The target, a short-chain dehydrogenase from Oxalobacteraceae (possibly one domain of it): MNSSLPRKVILIAGASRGAGPDTARQLAQQGHHVVLGARRSHRLQGLVNEIRKAGGSAEWYALDVNQPVEMQAFLAFAEDVHKRVDVVIHN

The starting design, an 87-residue minibinder: MAIYLLWIYYYEDGKLKIVPKEITKEEYKEAKKAVKELDALVVLEKLVEGSKQLVEKNPIFKKAGKGIRKDAKIIGVGVNETEDKDN

Predicted complex (target, then binder):
Amino acid sequence: MNSSLPRKVILIAGASRGAGPDTARQLAQQGHHVVLGARRSHRLQGLVNEIRKAGGSAEWYALDVNQPVEMQAFLAFAEDVHKRVDVVIHN
Amino acid sequence: MAIYLLWIYYYEDGKLKIVPKEITKEEYKEAKKAVKELDALVVLEKLVEGSKQLVEKNPIFKKAGKGIRKDAKIIGVGVNETEDKDN
Repeated sequence: MNSSLPRKVILIAGASRGAGPDTARQLAQQGHHVVLGARRSHRLQGLVNEIRKAGGSAEWYALDVNQPVEMQAFLAFAEDVHKRVDVVIHN
Repeated sequence: MAIYLLWIYYYEDGKLKIVPKEITKEEYKEAKKAVKELDALVVLEKLVEGSKQLVEKNPIFKKAGKGIRKDAKIIGVGVNETEDKDN
């Protein structure tokens, strides 16, 4: 009856544009942890607050997707903190 | 001047790895269509399987992923255009 679905750690690169915010909301609603990467992370703070207020799990990370070194740091951050990265969505 | 990047995210030997690859504008246009169809999937298992299929079967992703071991776990792909790399 009540089965715990495995929580996954989902990284979204470019999370502030296009379908990124809606994708983040849907994945958080499914019980996953969402790490939102974008250049303008202050815009993401509102989204993170909204997700957390709804009972979800999210955080933001300042990321320029145009810089491979920053992308590597983003992945390393998530794996160091959460010990797993299950999916990367490049938006 | 615009630069077009292709990305593959994968686990190999328990380590999280990334392939950035510069591609041509023509390759970007084709790869973007494939990624756009993948991004419409909100089911994570289908997104992961679709990323694996692109690396195995799509000529552009397959070429970029040359050197990735067959037992690697593909966990995402992407493409983007950058206009400010040198600014």

The site centred on the target strand from V87 to H90 and the helices flanking it. The binder's third strand paired with that strand, its first two strands covered the target helix bearing P68, M71, L75 and E79, and its second helix met target I10, L27 and I89 on the other side. All structures and changes in binding described here were computed, and none was checked by experiment.

## Design 1: I18F

Binder I18, in the second strand, lay against target Q72 and L75. With phenylalanine there, the design ranked higher and became the incumbent. F18 kept those neighbours and reached target M71, suggesting that the ring covered more of the helix. Contacts also shifted elsewhere, including a new hydrogen bond from the backbone of binder V42 to target Q30.

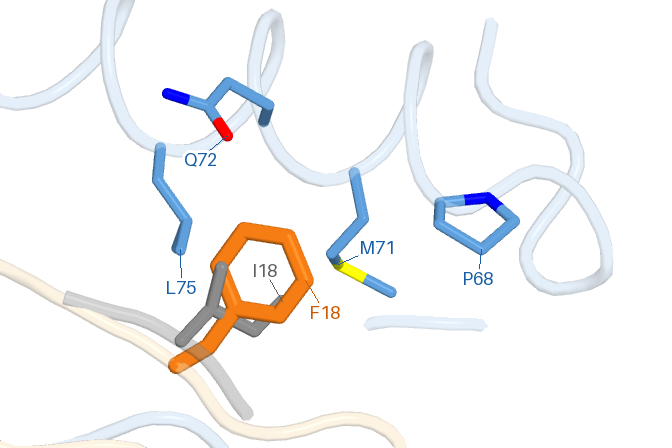
I18F beside target P68, M71, Q72 and L75, with the old side chain gray, the new one orange and the target's residues blue. Throughout, dashed lines are the polar contacts of just the one model drawn; the text counts only contacts that most of the models share.

## Design 2: Y9F/K46Y

Binder Y9, in the first strand, sat among target M71, L75, V88 and H90 and hydrogen-bonded to H90, while K46 in the second helix had no lasting partner. Predicted affinity fell. F9 preserved the packing, but both it and binder N80 lacked their former bonds to target H90. Y46 stayed unengaged, making the missing hydroxyl the likelier cause, though it was not isolated.

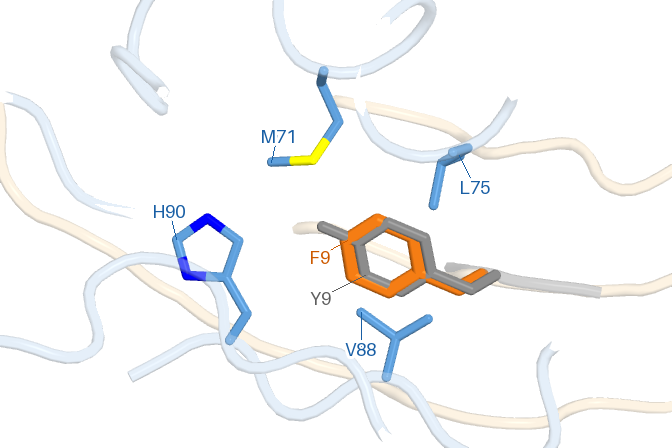
Y9F among target M71, L75, V88 and H90.

## Design 3: Y11F/L16F

In the binder's first strand, Y11 hydrogen-bonded to target E79 and the V85 backbone; in the second, L16 touched target L75 and V85. The pair ranked far worse than the incumbent. F11 lost its hydrogen bonds, F16 extended to target V88, and binder N80 lost its bond to target H90. The bulkier residue at 16 may have shifted the sheet.

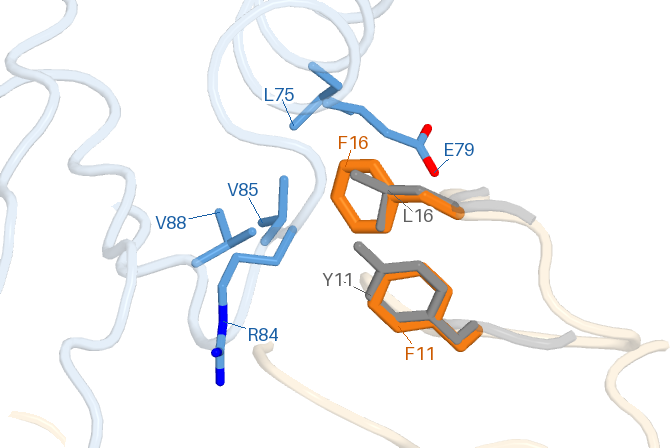
Y11F/L16F with target L75, E79, V85 and V88.

## Design 4: V42I/I75T

Binder loop residue V42 rested on target Q26 and L27 and bonded to Q30. I75, in the binder's third strand, contacted target V85, D86 and V88 and paired with the V88 backbone. The modelled interface deteriorated. I42 merely grazed target Q30, and T75 kept the backbone pairing but packed only against target D86. Reduced nonpolar contact at either position could have been responsible.

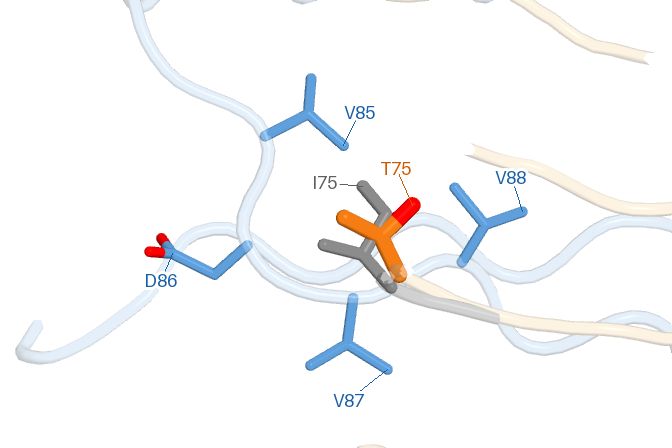
I75T against target V85, D86, V87 and V88.

## Design 5: V48Y

V48, in the binder's second helix, only brushed target D86 and V87. Tyrosine made this a poorer predicted binder. Y48 found no stable contact with the target, so the larger side chain added nothing to the interface, but the contacts did not explain the decline.

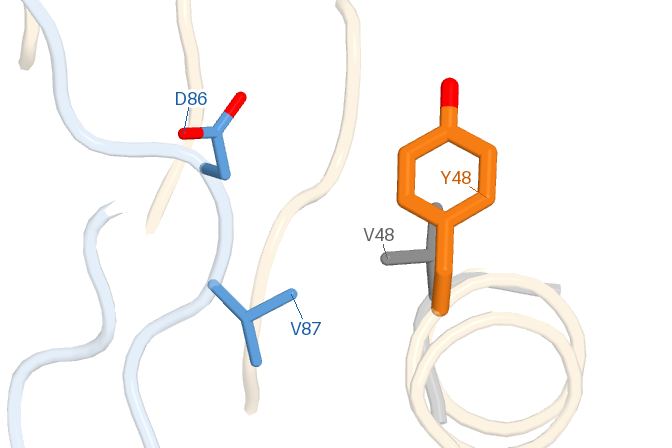
V48Y near target D86 and V87.

## Design 6: L16P/I75E

Binder L16 and I75 both leaned on target V85, with L16 also reaching target L75 and I75 target D86 and V88. This design ranked far lower, and it could not be placed reliably on the target. Proline lacks the backbone NH used in strand pairing, and glutamate brings charge to a largely nonpolar patch beside target D86. Either could have disrupted the interface.

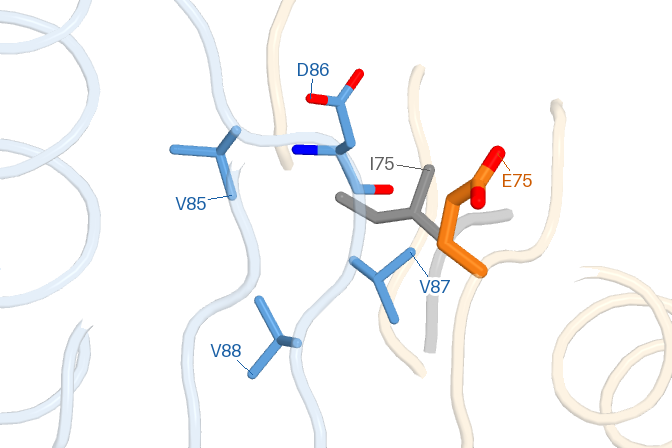
I75E alongside target V85, D86, V87 and V88.

## Design 7: V42Q/I75W

Binder V42 met the target helix at Q26, L27 and Q30, while I75 lay along the target strand. Predicted affinity dropped sharply. No dependable binding arrangement emerged, leaving no new contacts to interpret. Tryptophan may have been too large for the junction between the strands, or glutamine too polar for target L27.

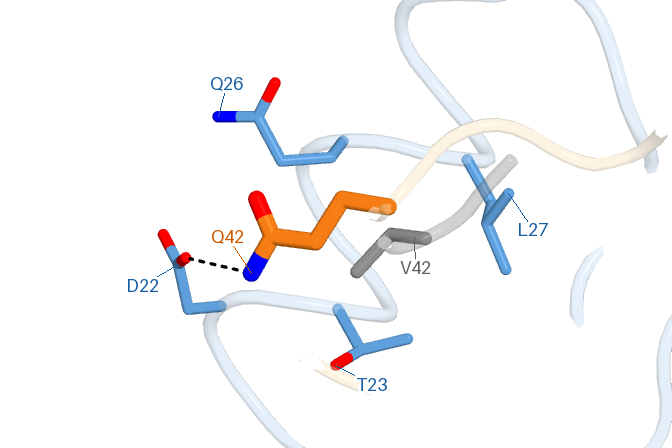
V42Q beside target D22, T23, Q26 and L27.

## Design 8: Y11F

This mutation removed only the hydroxyl of binder Y11, which had bonded to target E79 and the V85 backbone. The ranking was essentially unchanged, and the incumbent stayed. F11 made just glancing contact with those residues, so the bonds appeared dispensable. The large loss in design 3 therefore probably came from L16F, alone or in combination with Y11F.

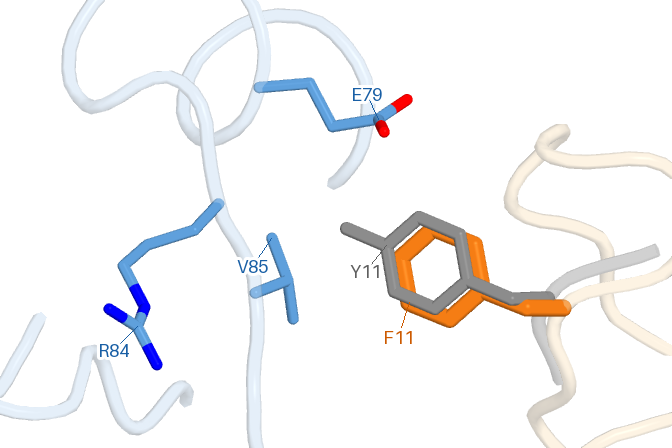
Y11F with target E79, R84 and V85.

## Design 9: L47E/G76S

L47 in the binder's second helix covered target I89, and G76 in its third strand scarcely met target V88. The result was a much poorer predicted binder. E47 contacted target V87 instead. S76 packed against target V88 and bonded to its backbone, but the bonds from binder I75 to target V88 and from binder N80 to target H90 disappeared. A charge on nonpolar surface and disturbed strand pairing were both plausible causes.

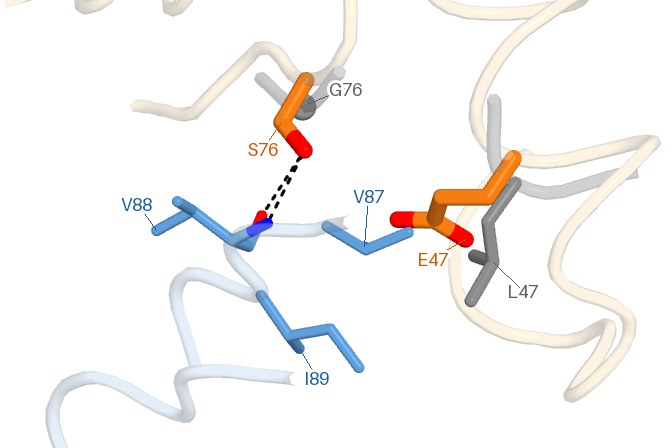
L47E/G76S around target V87, V88 and I89.

## Design 10: L16I/F18L

Binder L16 touched target L75 and V85, and its strand neighbour F18 spanned target M71, Q72 and L75. The design ranked about level with the incumbent and was not kept. L18 let go of target L75, while I16 added target E79, binder Y11 packed against target V85, and binder P20 regained target P68. These gains may have offset the loss of the ring.

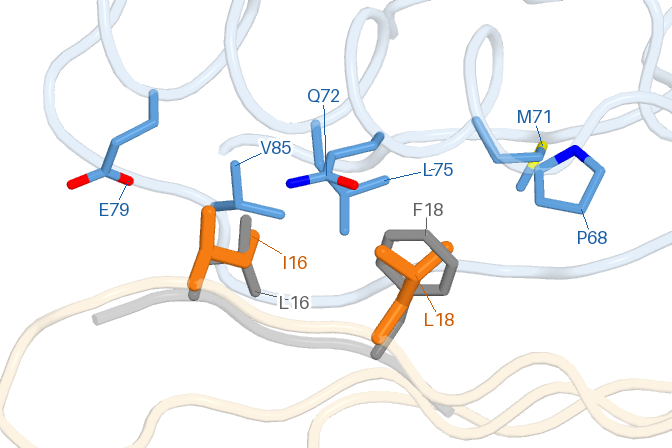
L16I/F18L facing target P68, M71, Q72, L75, E79 and V85.

## Design 11: P20L/G76Y

Binder P20, in the second strand, made only faint contact with target P68, as did binder G76 with target V88. Enlarging both left the design ranked far worse, with no trustworthy placement on the target. A tyrosine probably had little room where glycine adjoined the paired strands, although P20L could not be excluded.

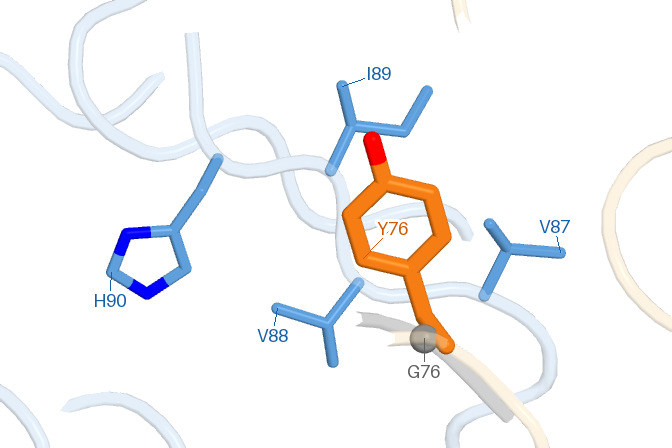
G76Y next to target V87, V88, I89 and H90.

## Design 12: E81S/K85D

E81, at the end of the binder's third strand, skimmed target N66, and K85 in the following loop had no persistent contact. Predicted affinity rose, and both mutations joined I18F in the incumbent. S81 and D85 were no more engaged than their predecessors, although binder P20 settled back onto target P68. The local contacts offered no explanation, and neither mutation could be credited alone.

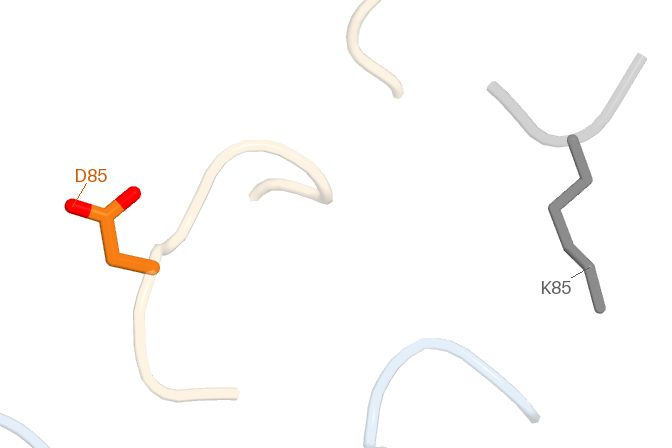
K85D, with the old binder laid onto the new pose and no target residue close enough to draw.

## Design 13: L44M/V77E

L44, in the binder's second helix, nestled among target K8, I10, L27, H32 and V87. Binder V77, in the third strand, lightly touched target V88 and H90. The modelled interface deteriorated severely, and the binder's position became uncertain. Methionine may have fitted the pocket less well than branched leucine, or glutamate may have buried an unpaired charge.

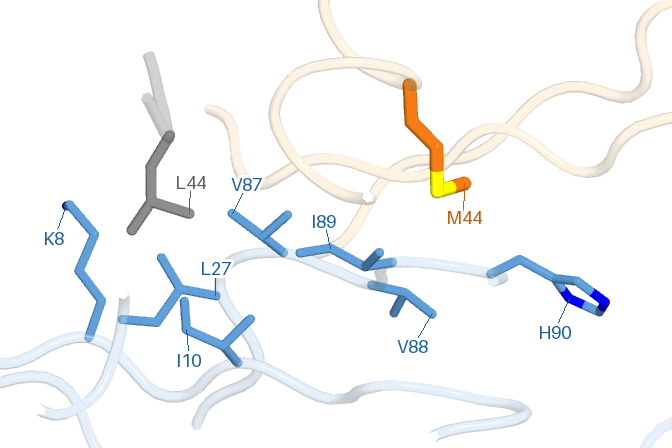
L44M laid onto the earlier design's pose, among target K8, I10, L27, V87 and I89.

## Design 14: I75A/D84P

In the incumbent, binder I75 packed against target V85 and D86, while binder loop residue D84 grazed target R17. The variant ranked much lower. A75 retained the backbone bond to target V88 without the side-chain packing, and P84 had no regular partner. Strand pairing alone seemed insufficient at 75, though proline could also have distorted the loop.

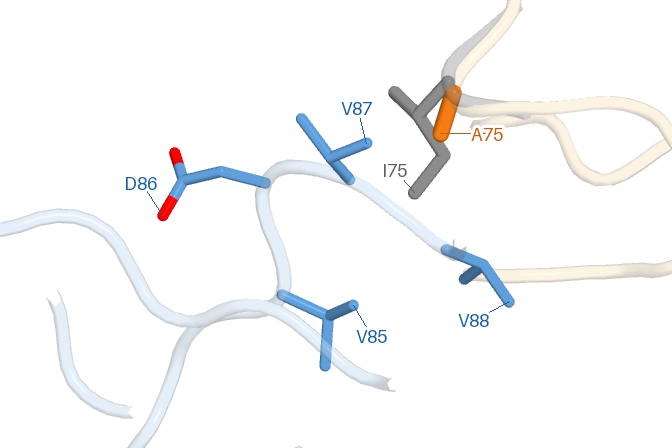
I75A opposite target V85, D86, V87 and V88.

## Design 15: N87D

The binder's terminal N87 had marginal contact with target R17. Predicted affinity held roughly steady, so the mutation was not carried forward. D87 hydrogen-bonded to target S16 and the R39 backbone and touched target A38. Such contacts at a flexible end may only have repaid the cost of ordering it and shedding water.

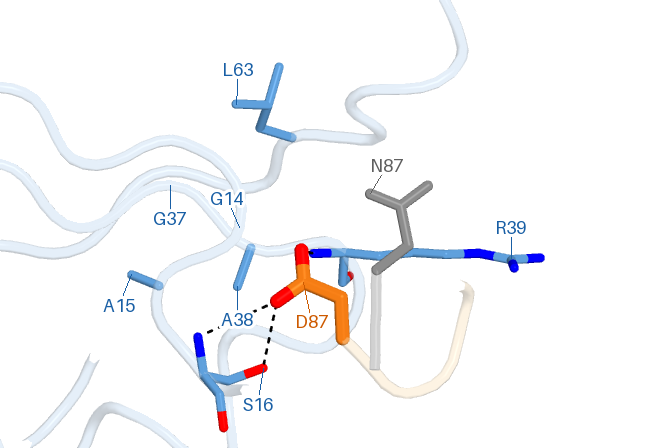
N87D near target G14, S16, A38, R39 and L63.

## Design 16: Y9L/D86P

Binder Y9 contacted target M71, L75 and V88 and bonded to H90; the binder's own D86, in the terminal loop, rested on target R17. This was a far poorer predicted binder. L9 lost target M71 and H90, and binder Y11 stopped packing against target E79. New contacts, including a bond from the P86 backbone to target R39, did not compensate. As in design 2, losing the tyrosine was a likely but unseparated cause.

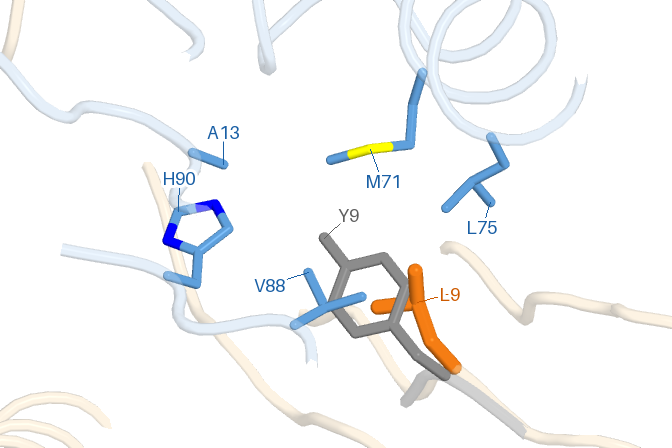
Y9L with target M71, L75, V88 and H90.

## Design 17: N80Q/D86K

N80, in the binder's third strand, hydrogen-bonded to target N66 and H90, and binder D86 lay against target R17. The design ranked below the incumbent. Q80 kept the bonds but moved its packing from target H90 to V65, while K86 disengaged. Repulsion between lysine and target R17 could have contributed, as could the longer amide at 80.

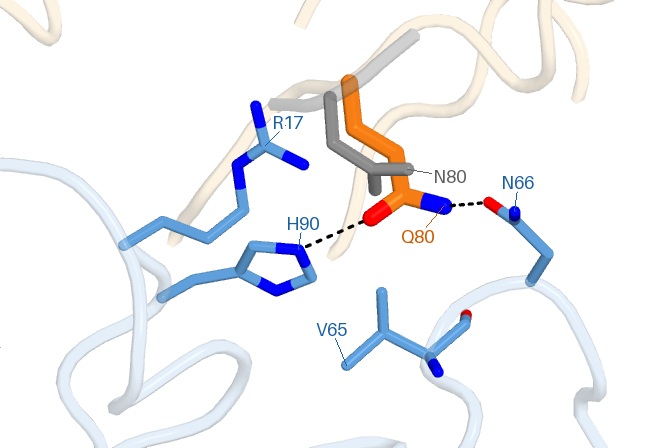
N80Q among target R17, V65, N66 and H90.

## Design 18: P20V/D39N

Binder P20 sat on target P68, and D39, in the binder's first helix, hardly reached target I89 and H90. The modelled interface improved, and both mutations were kept. V20 still met target P68, while N39 packed against target I89 and bonded to the H90 backbone. Binder L16 gained target E79, and binder L44 lost target L27. Unlike aspartate, asparagine is neutral and can donate a hydrogen bond, which may have suited the strand edge, but its contribution was not separated from that of P20V.

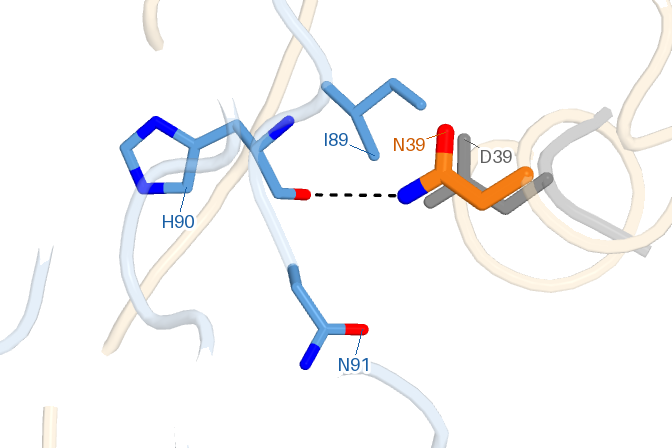
D39N beside target I89, H90 and N91.

## The resulting binder

Design 18 was the best overall. It carried I18F/P20V/D39N/E81S/K85D, ranked far higher than the start and had a confidently predicted interface.

Its sequence: MAIYLLWIYYYEDGKLKFVVKEITKEEYKEAKKAVKELNALVVLEKLVEGSKQLVEKNPIFKKAGKGIRKDAKIIGVGVNSTEDDDN

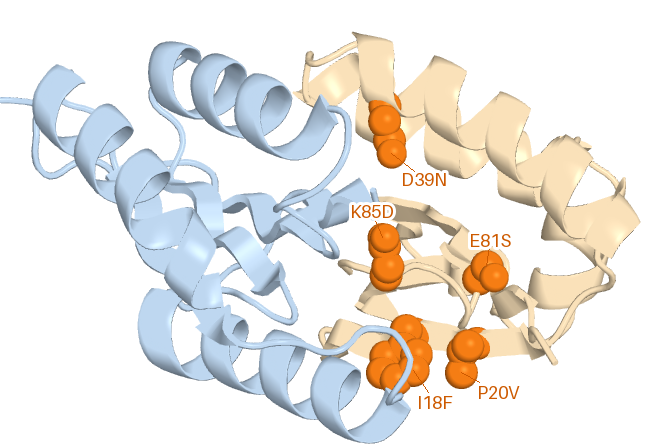
The final complex, with the target pale blue, the binder pale orange and the side chains that differ from the start as orange spheres.

## What the target wants

The predictions favored a binder strand paired with the backbone of target V88, with nonpolar packing on both sides. Along that strand they favored isoleucine at 75, glycine at 76 and asparagine at 80, the last bridging target N66 and H90. Every design that made position 75 smaller, polar, charged or bulky ranked lower, though each also carried another mutation.

Toward the target helix from P68 to E79, the favored binder presented aromatic W7, Y9 and F18, an aliphatic leucine or isoleucine at 16, and a compact valine at 20. The Y9 hydroxyl, directed at target H90, appeared more valuable than that of Y11; W7 was never varied. On the other side, binder V42, L44 and L47 supplied medium-sized nonpolar side chains for target L27, I10, V87 and I89, and N39 offered a neutral amide to the target backbone. Binder S81 and D85 were favored together for no evident reason, whereas extra bonds from the terminal residue brought no predicted gain.

Mostly on the evidence of paired mutations, the predictions argued against glutamate at binder positions 47, 75 and 77, aromatic bulk at 16, 48, 75 and 76, and proline at 16 or in the terminal loop.